# Reading an antibody interface with bacterial ThiS

Target, the thiamine biosynthesis protein ThiS: MKVKVLKLGEAAKEVEVSEGATVEHVIQSSGFNREHMTVTLNGHPTFDTSPVQDGDVLTMNPHIKGGQI

Starting antibody Fv, heavy and light variable domains: VH: QVQLQQSGPELVRPGVSVKISCKGSGYTFTDYQMHWVKQSHAESLEWIGVIFPVFGSANYNQKFKDKATMTVDISSSTAYLELARLTSEDSAIYYCARNDVGILALDYWGQGTLVTVSS VL: DIVMTQTPKFLLVSAGDKVTITCKASQSVSEYLTWYQQKPGQSPKLLIYYADDRYAGVPDRFTGSGYGTDFTFTISTVQAEDLAVYFCQQIFGTPATFGGGTKVEIK

Predicted structure:
């Protein structure tokens, strides 16, 4: 199955993962760095252990706190 | 400067469709998500959904799935909301708003588009 | 849907008063609670995100707190320009949902 991945400042990707894959598997397959990122699945906060489905959209942006950036 | 400029007010009869536009400027349109929000009166806001411009993919509030269609035109940095088979219950102000994933909040809003459905 | 119960619905206050508004979620939304201000005839403006983080340019008199289901928004010394409807929003669950709003008027 294919998951769409968007990280701010990077070219958008599609990654292919096995059925039963999780957000963690998609992040690993993307080659993007997970550290200090806010991750959403289809626009909502998600957990690394959350399952993904074909056509899902995963987004990754630096976590912005306290008026930084 | 980030700006979201929406199309003007619509006065329409029941049963027709309308298409509202929202032009983004001052930022990279495909890096952010666009939300649509309905305000039927001063104290009633409802989330319609989110569209991911880079993919054209949308996630809808189930309540609006048969009413609303969200699309984008990346070349003009414009998001669209189409409302089908309008009734008086669809009379409202419709906002587009940008989502910053780093803060998970709607940091910039369009000025709103008033849709009035009358016979 | 996650229901956001916002109280009170209406406040009539004097300039300099402290305003306190609460939102209660029907299930946990973790820290993913946002506060907006909508002045008459304007679009909503972002004030507070992640329950307690002030957005850039928002005056210090606006604060938020809470986690899970119980959230509080405070204006420490209300000013005449704070006349608005205030909304909470959760984005943790689908669909994202708003509170019913609190109209703040200054006498």
């Amino acid at each position: 199955m294919k998951v769409k991945v968007l990280k701010l400042g990077e070219a958008a990707k599609e990654v292919e993962v096995s059925e039963g894959a999780t957000v963690e598997h998609v992040i690993q397959s993307s080659g993007f760095n997970r550290e200090h990122m806010t991750v959403t699945l289809n626009g909502h906060p998600t957990f690394d252990t959350s399952p993904v489905q074909d056509g899902d959209v995963l987004t990754m942006n630096p976590h912005i706190k306290g008026g930084q950036i | 400067q980030v700006q979201l400029q929406q199309s003007g007010p619509e006065l329409v009869r029941p049963g027709v469709s309308v298409k509202i536009s929202c032009k983004g400027s001052g930022y990279t349109f495909t890096d952010y998500q666009m939300h649509w929000v309905k305000q039927s009166h001063a104290e009633s806001l409802e989330w319609i959904g989110v569209i991911f411009p880079v993919f054209g993919s949308a996630n809808y509030n189930q309540k609006f799935k048969d009413k609303a269609t969200m699309t984008v035109d990346i070349s003009s940095s414009t998001a669209y909301l189409e409302l089908a088979r309008l009734t008086s219950e669809d009379s409202a102000i419709y906002y587009c708003a940008r989502n910053d994933v780093g803060i998970l909040a709607l940091d910039y809003w369009g000025q709103g588009t008033l849709v009035t459905v009358s016979s | 849907d996650i229901v956001m119960t916002q109280t009170p619905k209406f406040l009539l206050v004097s300039a300099g008063d402290k305003v306190t508004i609460t939102c209660k979620a029907s299930q946990s939304v973790s820290e993913y609670l946002t506060w907006y201000q909508q002045k008459p005839g304007q679009s909503p403006k972002l004030l507070i995100y992640y329950a307690d983080d002030r957005y850039a340019g928002v005056p210090d008199r606006f604060t938020g707190s809470g986690y899970g289901t119980d959230f509080t928004f405070t204006i420490s010394t209300v000013q005449a320009e704070d006349l608005a409807v205030y909304f909470c929003q959760q984005i943790f669950g689908t669909p994202a949902t708003f509170g019913g709003g609190t109209k703040v008027e200054i006498k």

The site covers target strand residues, including Lys4, Leu6, Thr38 and Val57, and the loops around Leu8, His44 and Ile64. Heavy CDR-H2 lies against the strands, CDR-H3 reaches toward Ile64, and light CDR-L3 meets His44. Numbering runs sequentially along each chain shown, without an antibody numbering scheme.

All structures and binding effects here come from computation, and none is measured. Each candidate is built from and compared with the template, meaning the best design so far.

## CDR-L3 and CDR-H2

Replacing light Thr94 with Asn is predicted to improve binding. Both residues rest against target His44 and hydrogen-bond to it, but with Asn in place, heavy Asn59 also forms a hydrogen bond to that histidine. The amide may help arrange a polar network involving both antibody chains. This candidate becomes the template.

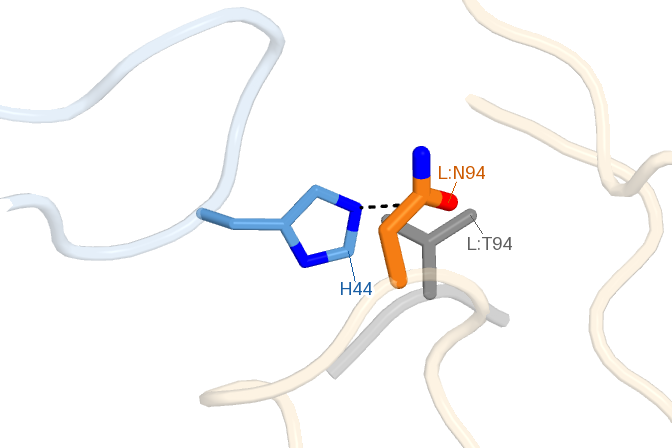
Light Thr94 to Asn beside target His44, with the old side chain in gray, the new one in orange and target residues in blue. These views use one predicted model apiece and draw its polar contacts as dashes; a bond that most other predictions lack is treated as absent in the text.

Heavy Phe55 to Tyr is predicted to impair binding. In CDR-H2, Phe lies against target Lys4, Val5, Ala12 and Val57. Tyr trades Val5 for Leu6 and adds a hydrogen bond to the backbone of target Lys13, while heavy Leu104 loses target Pro45. The new bond apparently does not repay the cost of fitting a hydroxyl into this largely nonpolar patch, so Phe stays.

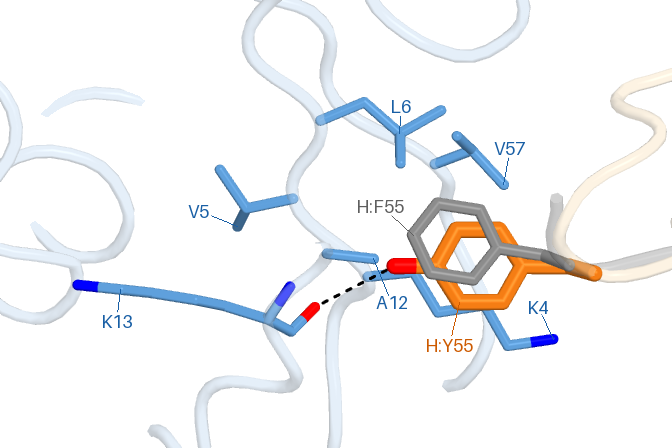
Heavy Phe55 to Tyr, with target Lys4, Val5, Leu6, Ala12, Lys13 and Val57.

Changing the same heavy Phe55 to Gln is predicted to be strongly deleterious. The model cannot place this candidate reliably on the target, leaving no new contacts to interpret. A flexible amide is probably a poor substitute for a flat, hydrophobic ring against target Val5, Ala12 and Val57.

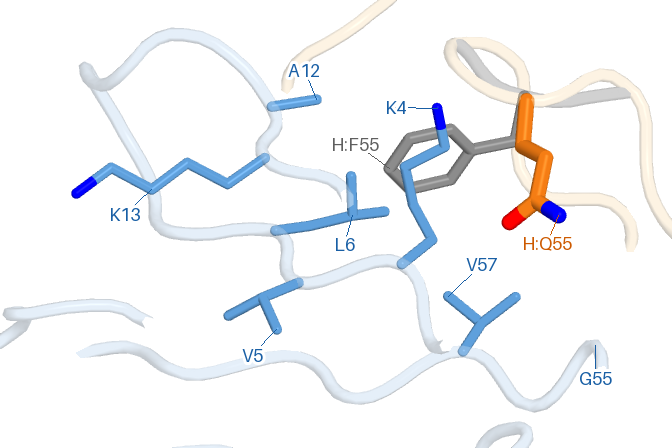
Heavy Phe55 to Gln, with target residues including Lys4, Val5, Ala12 and Val57.

Nearby, heavy Ser57 to Gly is predicted to impair binding. Ser hydrogen-bonds to target Lys4, whereas Gly makes no lasting contact. Heavy Phe55 also loses target Val5, and heavy Leu104 loses target Pro45. Removing the hydroxyl and making the backbone more flexible may loosen CDR-H2, and the template keeps Ser.

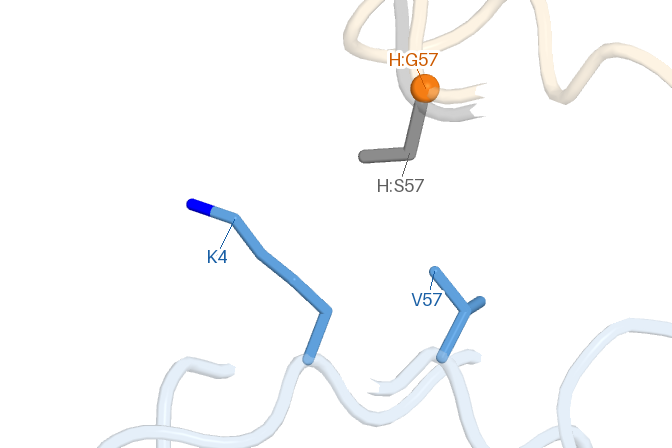
Heavy Ser57 to Gly, with target Lys4 and Val57.

Shortening light Ile91 to Val in CDR-L3 is predicted to be deleterious. Ile sits against target Pro45 while its backbone hydrogen-bonds to target His44; Val only grazes them. The bond from heavy Asn59 to His44 disappears too, as do the contacts of heavy Leu104 with target Thr40 and light Phe92 with target Phe47. The extra carbon of Ile seems to help seat the surrounding interface.

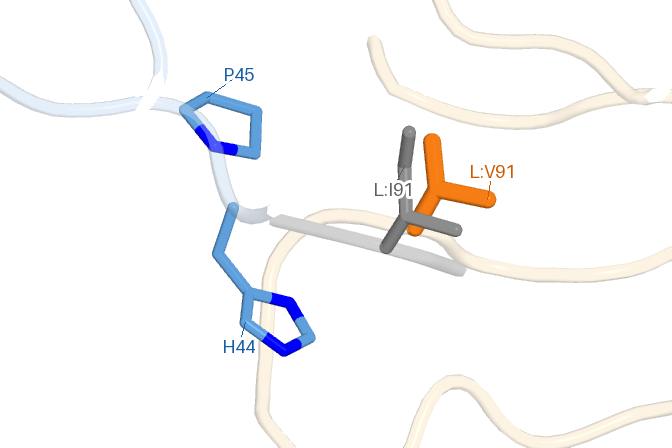
Light Ile91 to Val, with target His44 and Pro45.

For light Asn94 to Gly, the prediction is impaired binding. Gly still reaches target His44 through a backbone hydrogen bond, but the side-chain packing is gone, and heavy Asn59 and light Gly93 both lose their bonds to the histidine. This supports the idea that Asn94 organizes its neighbours, and it remains in the template.

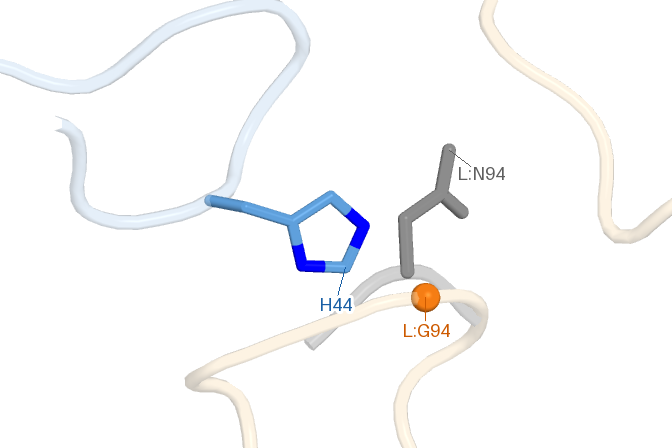
Light Asn94 to Gly, with target His44.

## CDR-L2 and the target's C-terminal loop

Light Asp53 to Gly is predicted to be beneficial. Asp lies against target Lys65, forms a salt bridge with it and hydrogen-bonds to the backbone of target Gly66. Gly keeps none of this. Light Tyr49 now settles against Lys65, while heavy Leu104 loses target Pro45.

These contacts do not readily explain the gain. An exposed salt bridge can be worth little because water competes for both charges, and Gly may let the loop fit more comfortably. The replacement is carried forward.

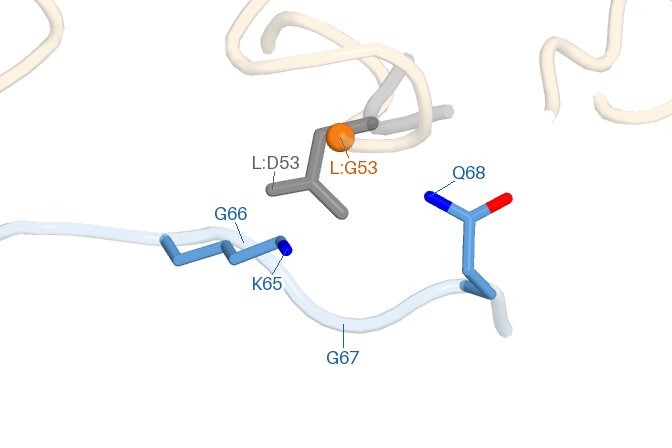
Light Asp53 to Gly, with target Lys65, Gly66, Gly67 and Gln68.

## CDR-H3 and the target strands

Replacing heavy Ile103 with Arg is predicted to improve binding. Both side chains lean on target Ile64, which Arg can plausibly do with its hydrocarbon stem while leaving its charge in water. No new salt bridge appears, and heavy Ser57 loses its bond to target Lys4, so the source of the gain is unclear. Arg103 joins the template.

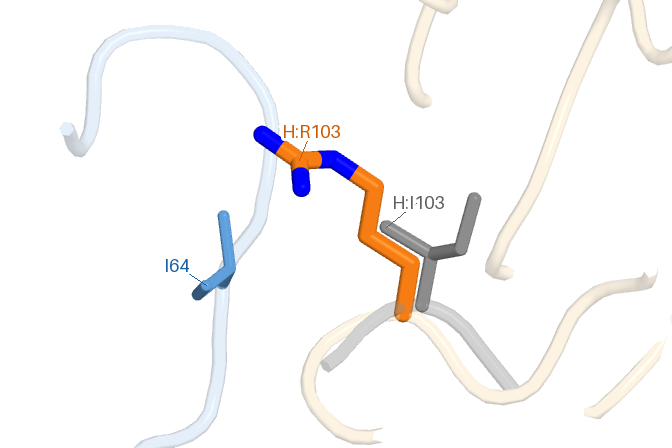
Heavy Ile103 to Arg, with target Ile64.

Heavy Val101 to Arg is predicted to impair binding severely. Val fits against target Leu8 and Asn61, but with Arg no dependable bound arrangement emerges. A long, positively charged side chain may be hard to accommodate here, even though one is accepted just along the loop. Val stays in the template.

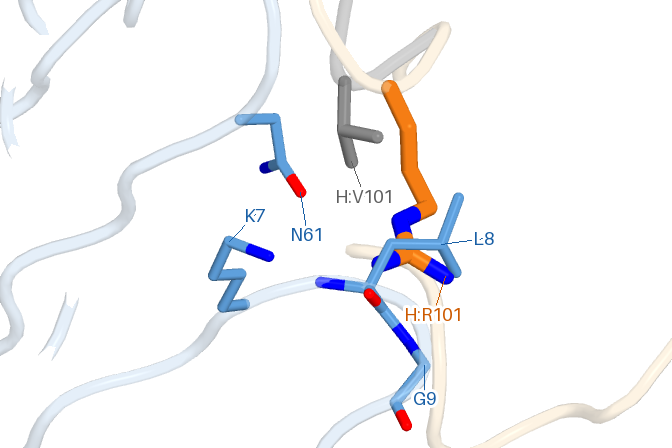
Heavy Val101 to Arg, overlaid on the earlier design's pose, with target Lys7, Leu8, Gly9 and Asn61.

Reducing heavy Leu104 to Gly is predicted to be deleterious. Leu covers target Thr38 and Thr40, and Gly has no persistent contact with the target. Heavy Val101 also slips off target Leu8. Heavy Phe55 regains target Val5 and heavy Ser57 regains target Lys4, but this evidently falls short of making up for the missing hydrophobic bulk. Leu is retained.

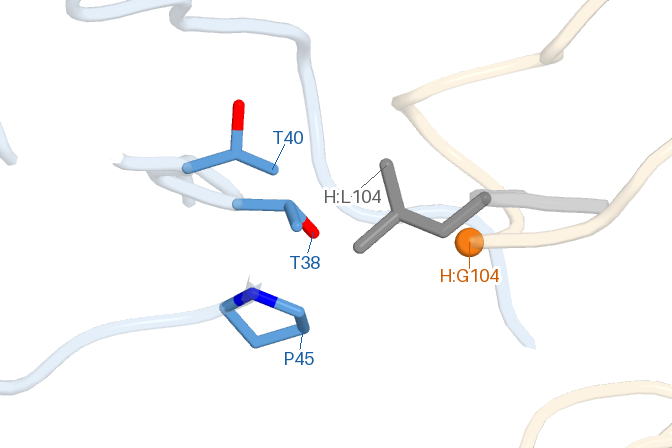
Heavy Leu104 to Gly, with target Thr38, Thr40 and Pro45.

Back in CDR-H2, heavy Phe52 to Asn is predicted to be highly deleterious. The Phe ring spans target Asn42, Val57 and Thr59, and the Asn candidate yields no trustworthy model of the complex. A short polar side chain presumably leaves too much of that surface uncovered.

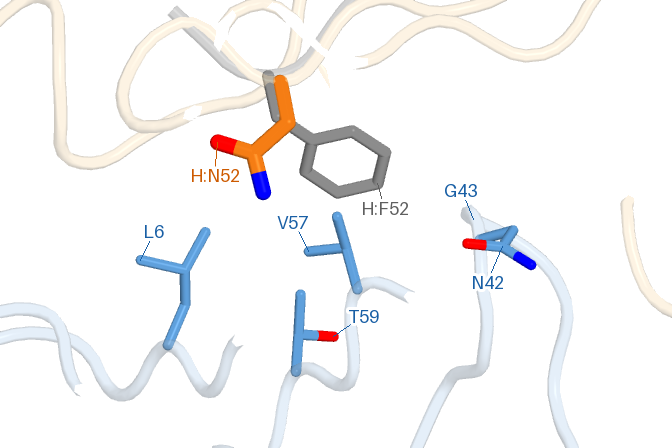
Heavy Phe52 to Asn, overlaid on the earlier design's pose, with target residues including Asn42, Val57 and Thr59.

With heavy Phe52 to Arg, binding is again predicted to be greatly impaired. This candidate also lacks a reliable placement. Arg is large, but it brings flexibility and charge to a surface the ring covers with nonpolar atoms. Together, the two replacements suggest that shape and hydrophobicity matter here, and Phe52 stays.

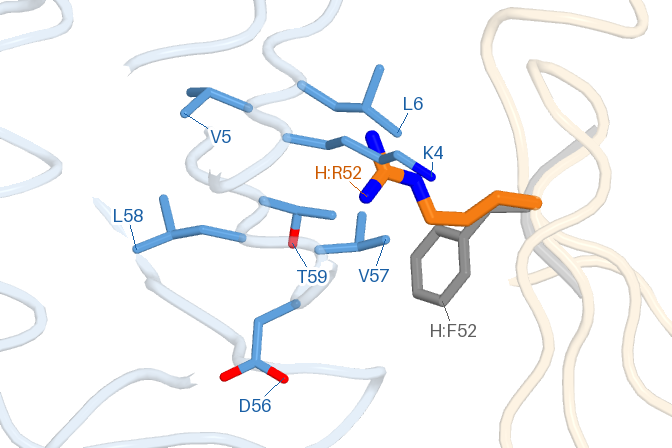
Heavy Phe52 to Arg, overlaid on the earlier design's pose, with target residues including Lys4, Leu6, Val57 and Thr59.

In CDR-H3, heavy Gly102 to Phe is predicted to improve binding. Gly offers a backbone hydrogen bond to the backbone of target Ile64. Phe gives that up and nestles among target Leu8, Asn61, Pro62 and Ile64, while light Tyr32 gains contact with target Thr38. The ring appears to fill a mostly hydrophobic space that Gly leaves empty. This is the new template.

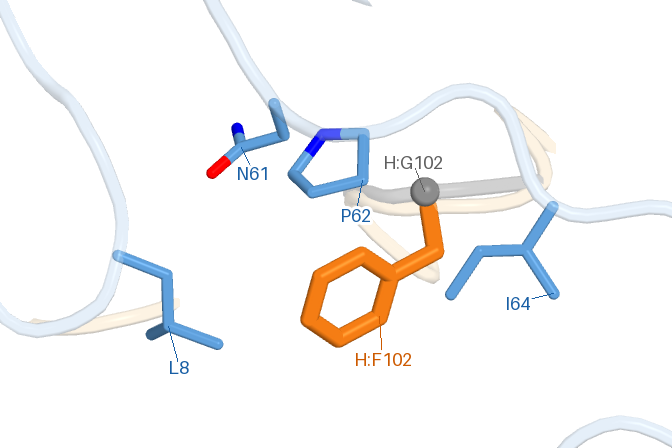
Heavy Gly102 to Phe, with target Leu8, Asn61, Pro62 and Ile64.

## The edge of CDR-L2

Light Ala56 to Ser is predicted to be neutral. Neither residue has a sustained contact with the target, so the added hydroxyl probably just faces water. The template keeps Ala.

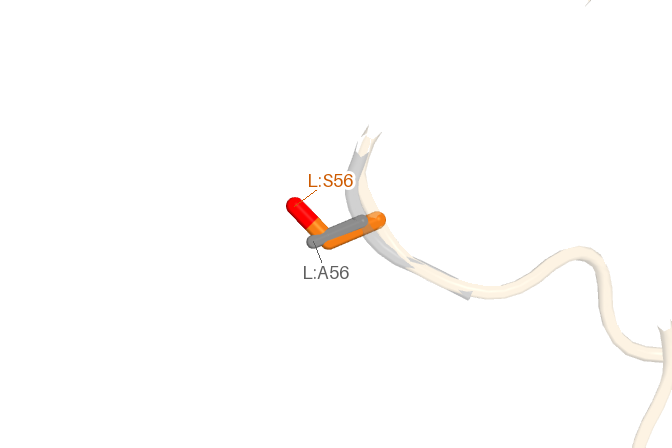
Light Ala56 to Ser, with no target residue close enough to be drawn.

## The heavy loops around target Leu6 and Leu8

The next candidate combines heavy Gln33 to Ala, Val54 to Ala, Val101 to Glu and Phe102 to Leu, and the set is predicted to be beneficial. In CDR-H1, Gln33 only brushes target Leu6, and Ala has no regular contact. At heavy position 54, packing against Leu6 dwindles to a faint touch of target Leu6 and Ala12. Glu101 keeps target Leu8 but gives up Asn61, while Leu102 holds target Leu8, Asn61 and Ile64 and releases Pro62.

Elsewhere, heavy Phe52 gains target Leu6 and heavy Ser57 recovers its bond to target Lys4, while heavy Phe55 loses target Val57 and heavy Leu104 loses target Thr38. The smaller side chains may let CDR-H2 settle differently, but no single replacement can be credited. All four pass into the template.

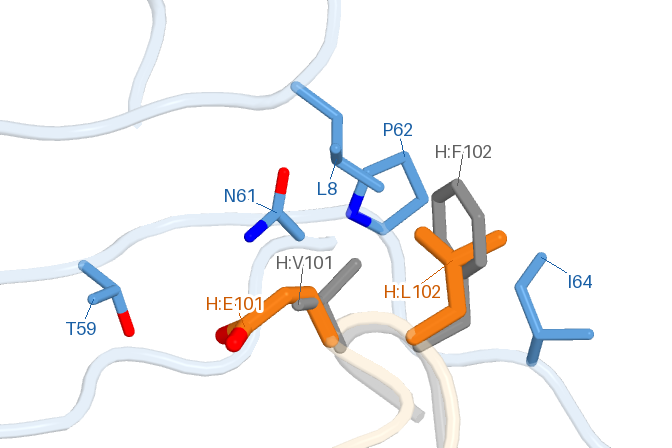
Heavy Phe102 to Leu and Val101 to Glu, with target Leu8, Thr59, Asn61, Pro62 and Ile64.

Heavy Glu101 to Asn is predicted to impair binding. Glu rests on target Leu8, whereas Asn only skims Leu8 and Asn61. Heavy Leu102 loses both of those target residues and picks up Pro62, heavy Arg103 regains target Ile64, and light Glu31 loses a hydrogen bond to target His63.

Val and Glu both offer nonpolar carbons to Leu8, which Asn may do less well. Charge could also matter, given the prediction for Arg, although Glu101 shows no salt bridge. Glu stays.

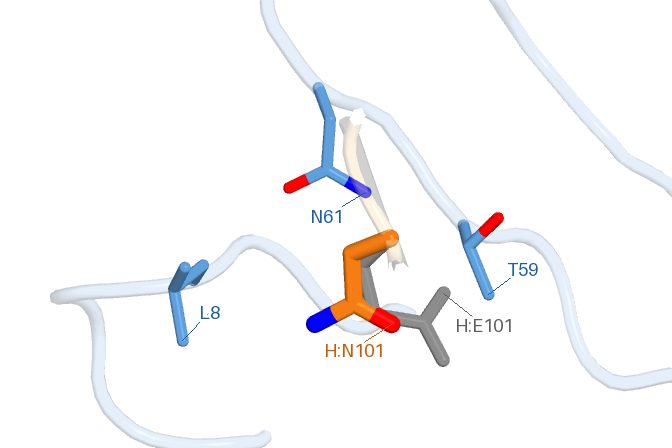
Heavy Glu101 to Asn, with target Leu8, Thr59 and Asn61.

## Around target His44 and Lys65

Combining heavy Asn59 to Asp with light Tyr49 to Phe, Ile91 to Arg and Phe92 to Ile is predicted to be strongly deleterious. Heavy Asp59 still touches target Asn42 but lacks the hydrogen bonds Asn makes to that residue's backbone and to target His44. In the light framework, Tyr49 lies against target Lys65 and bonds to the Gly66 backbone; Phe, without the hydroxyl, simply rests on target Ile64 and Gly66.

Light Arg91 loses the backbone bond to His44 and the close fit to target Pro45. Light Ile92 gives up target Phe47 and only glances off His44 and Pro45. Heavy Leu104 regains Pro45, but light Glu31, Tyr32 and Tyr50 lose interactions with target His63, Thr38 and Lys65, respectively. Disruption around His44 is a plausible cause, though the blame cannot be divided among the replacements. The template is unchanged.

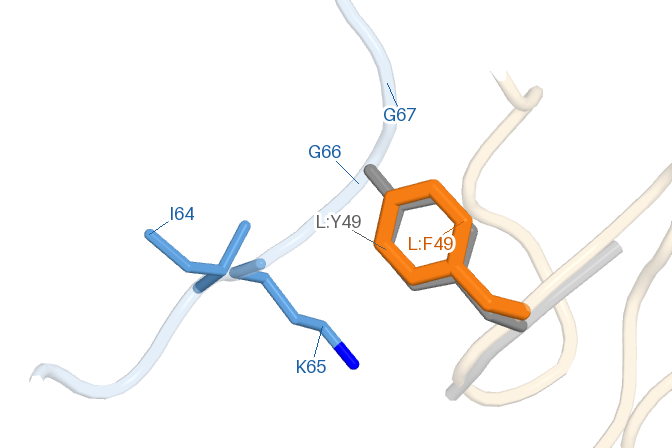
Light Tyr49 to Phe, with target Ile64, Lys65, Gly66 and Gly67.

## What ThiS wants from a binder

The best design carries light Asn94 and Gly53 with heavy Ala33, Ala54, Glu101, Leu102 and Arg103. It is predicted to bind far better than the starting antibody, and its interface is modelled with confidence.

Final sequences: VH: QVQLQQSGPELVRPGVSVKISCKGSGYTFTDYAMHWVKQSHAESLEWIGVIFPAFGSANYNQKFKDKATMTVDISSSTAYLELARLTSEDSAIYYCARNDELRLALDYWGQGTLVTVSS VL: DIVMTQTPKFLLVSAGDKVTITCKASQSVSEYLTWYQQKPGQSPKLLIYYADGRYAGVPDRFTGSGYGTDFTFTISTVQAEDLAVYFCQQIFGNPATFGGGTKVEIK

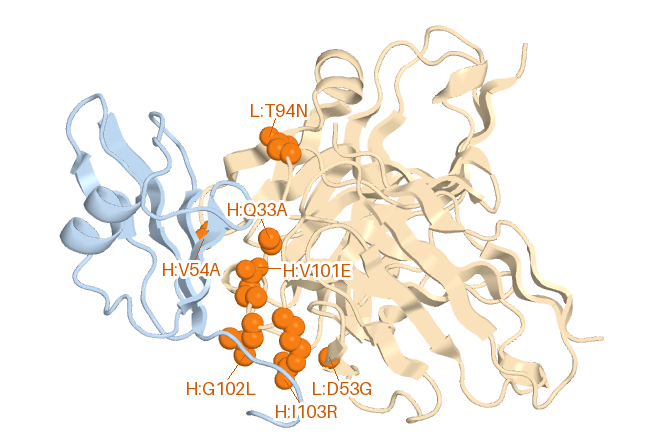
The whole final complex, with the target in pale blue, the antibody in pale orange and side chains that differ from the start as orange spheres.

The predictions favor nonpolar aromatic rings at heavy positions 52 and 55, covering the surface around target Lys4, Leu6, Ala12 and Val57, with heavy Ser57 available to hydrogen-bond to Lys4. In CDR-H3, they favor a large hydrophobic residue at 102 between target Leu8 and Ile64, Leu at 104 against target Thr40, and a side chain at 101 that lies on Leu8, such as Glu. Arg is preferred to Ile at heavy 103, for reasons the contacts leave open.

Around target His44, the favored arrangement is a hydrogen-bond network from light Asn94, heavy Asn59 and the CDR-L3 backbone, with light Ile91 against target Pro45. Target Lys65 ends up between light Tyr49 and Tyr50 and the acidic light Glu31 and Asp52, while Gly is favored over Asp at light 53.

The predictions argue against polar or charged replacements for the CDR-H2 rings, Arg or Asn at heavy 101, and trimming heavy Ser57, heavy Leu104, light Ile91 or light Asn94. They also caution against valuing a hydrogen bond or salt bridge in isolation, since on this target the fit of the surrounding residues often appears to matter more.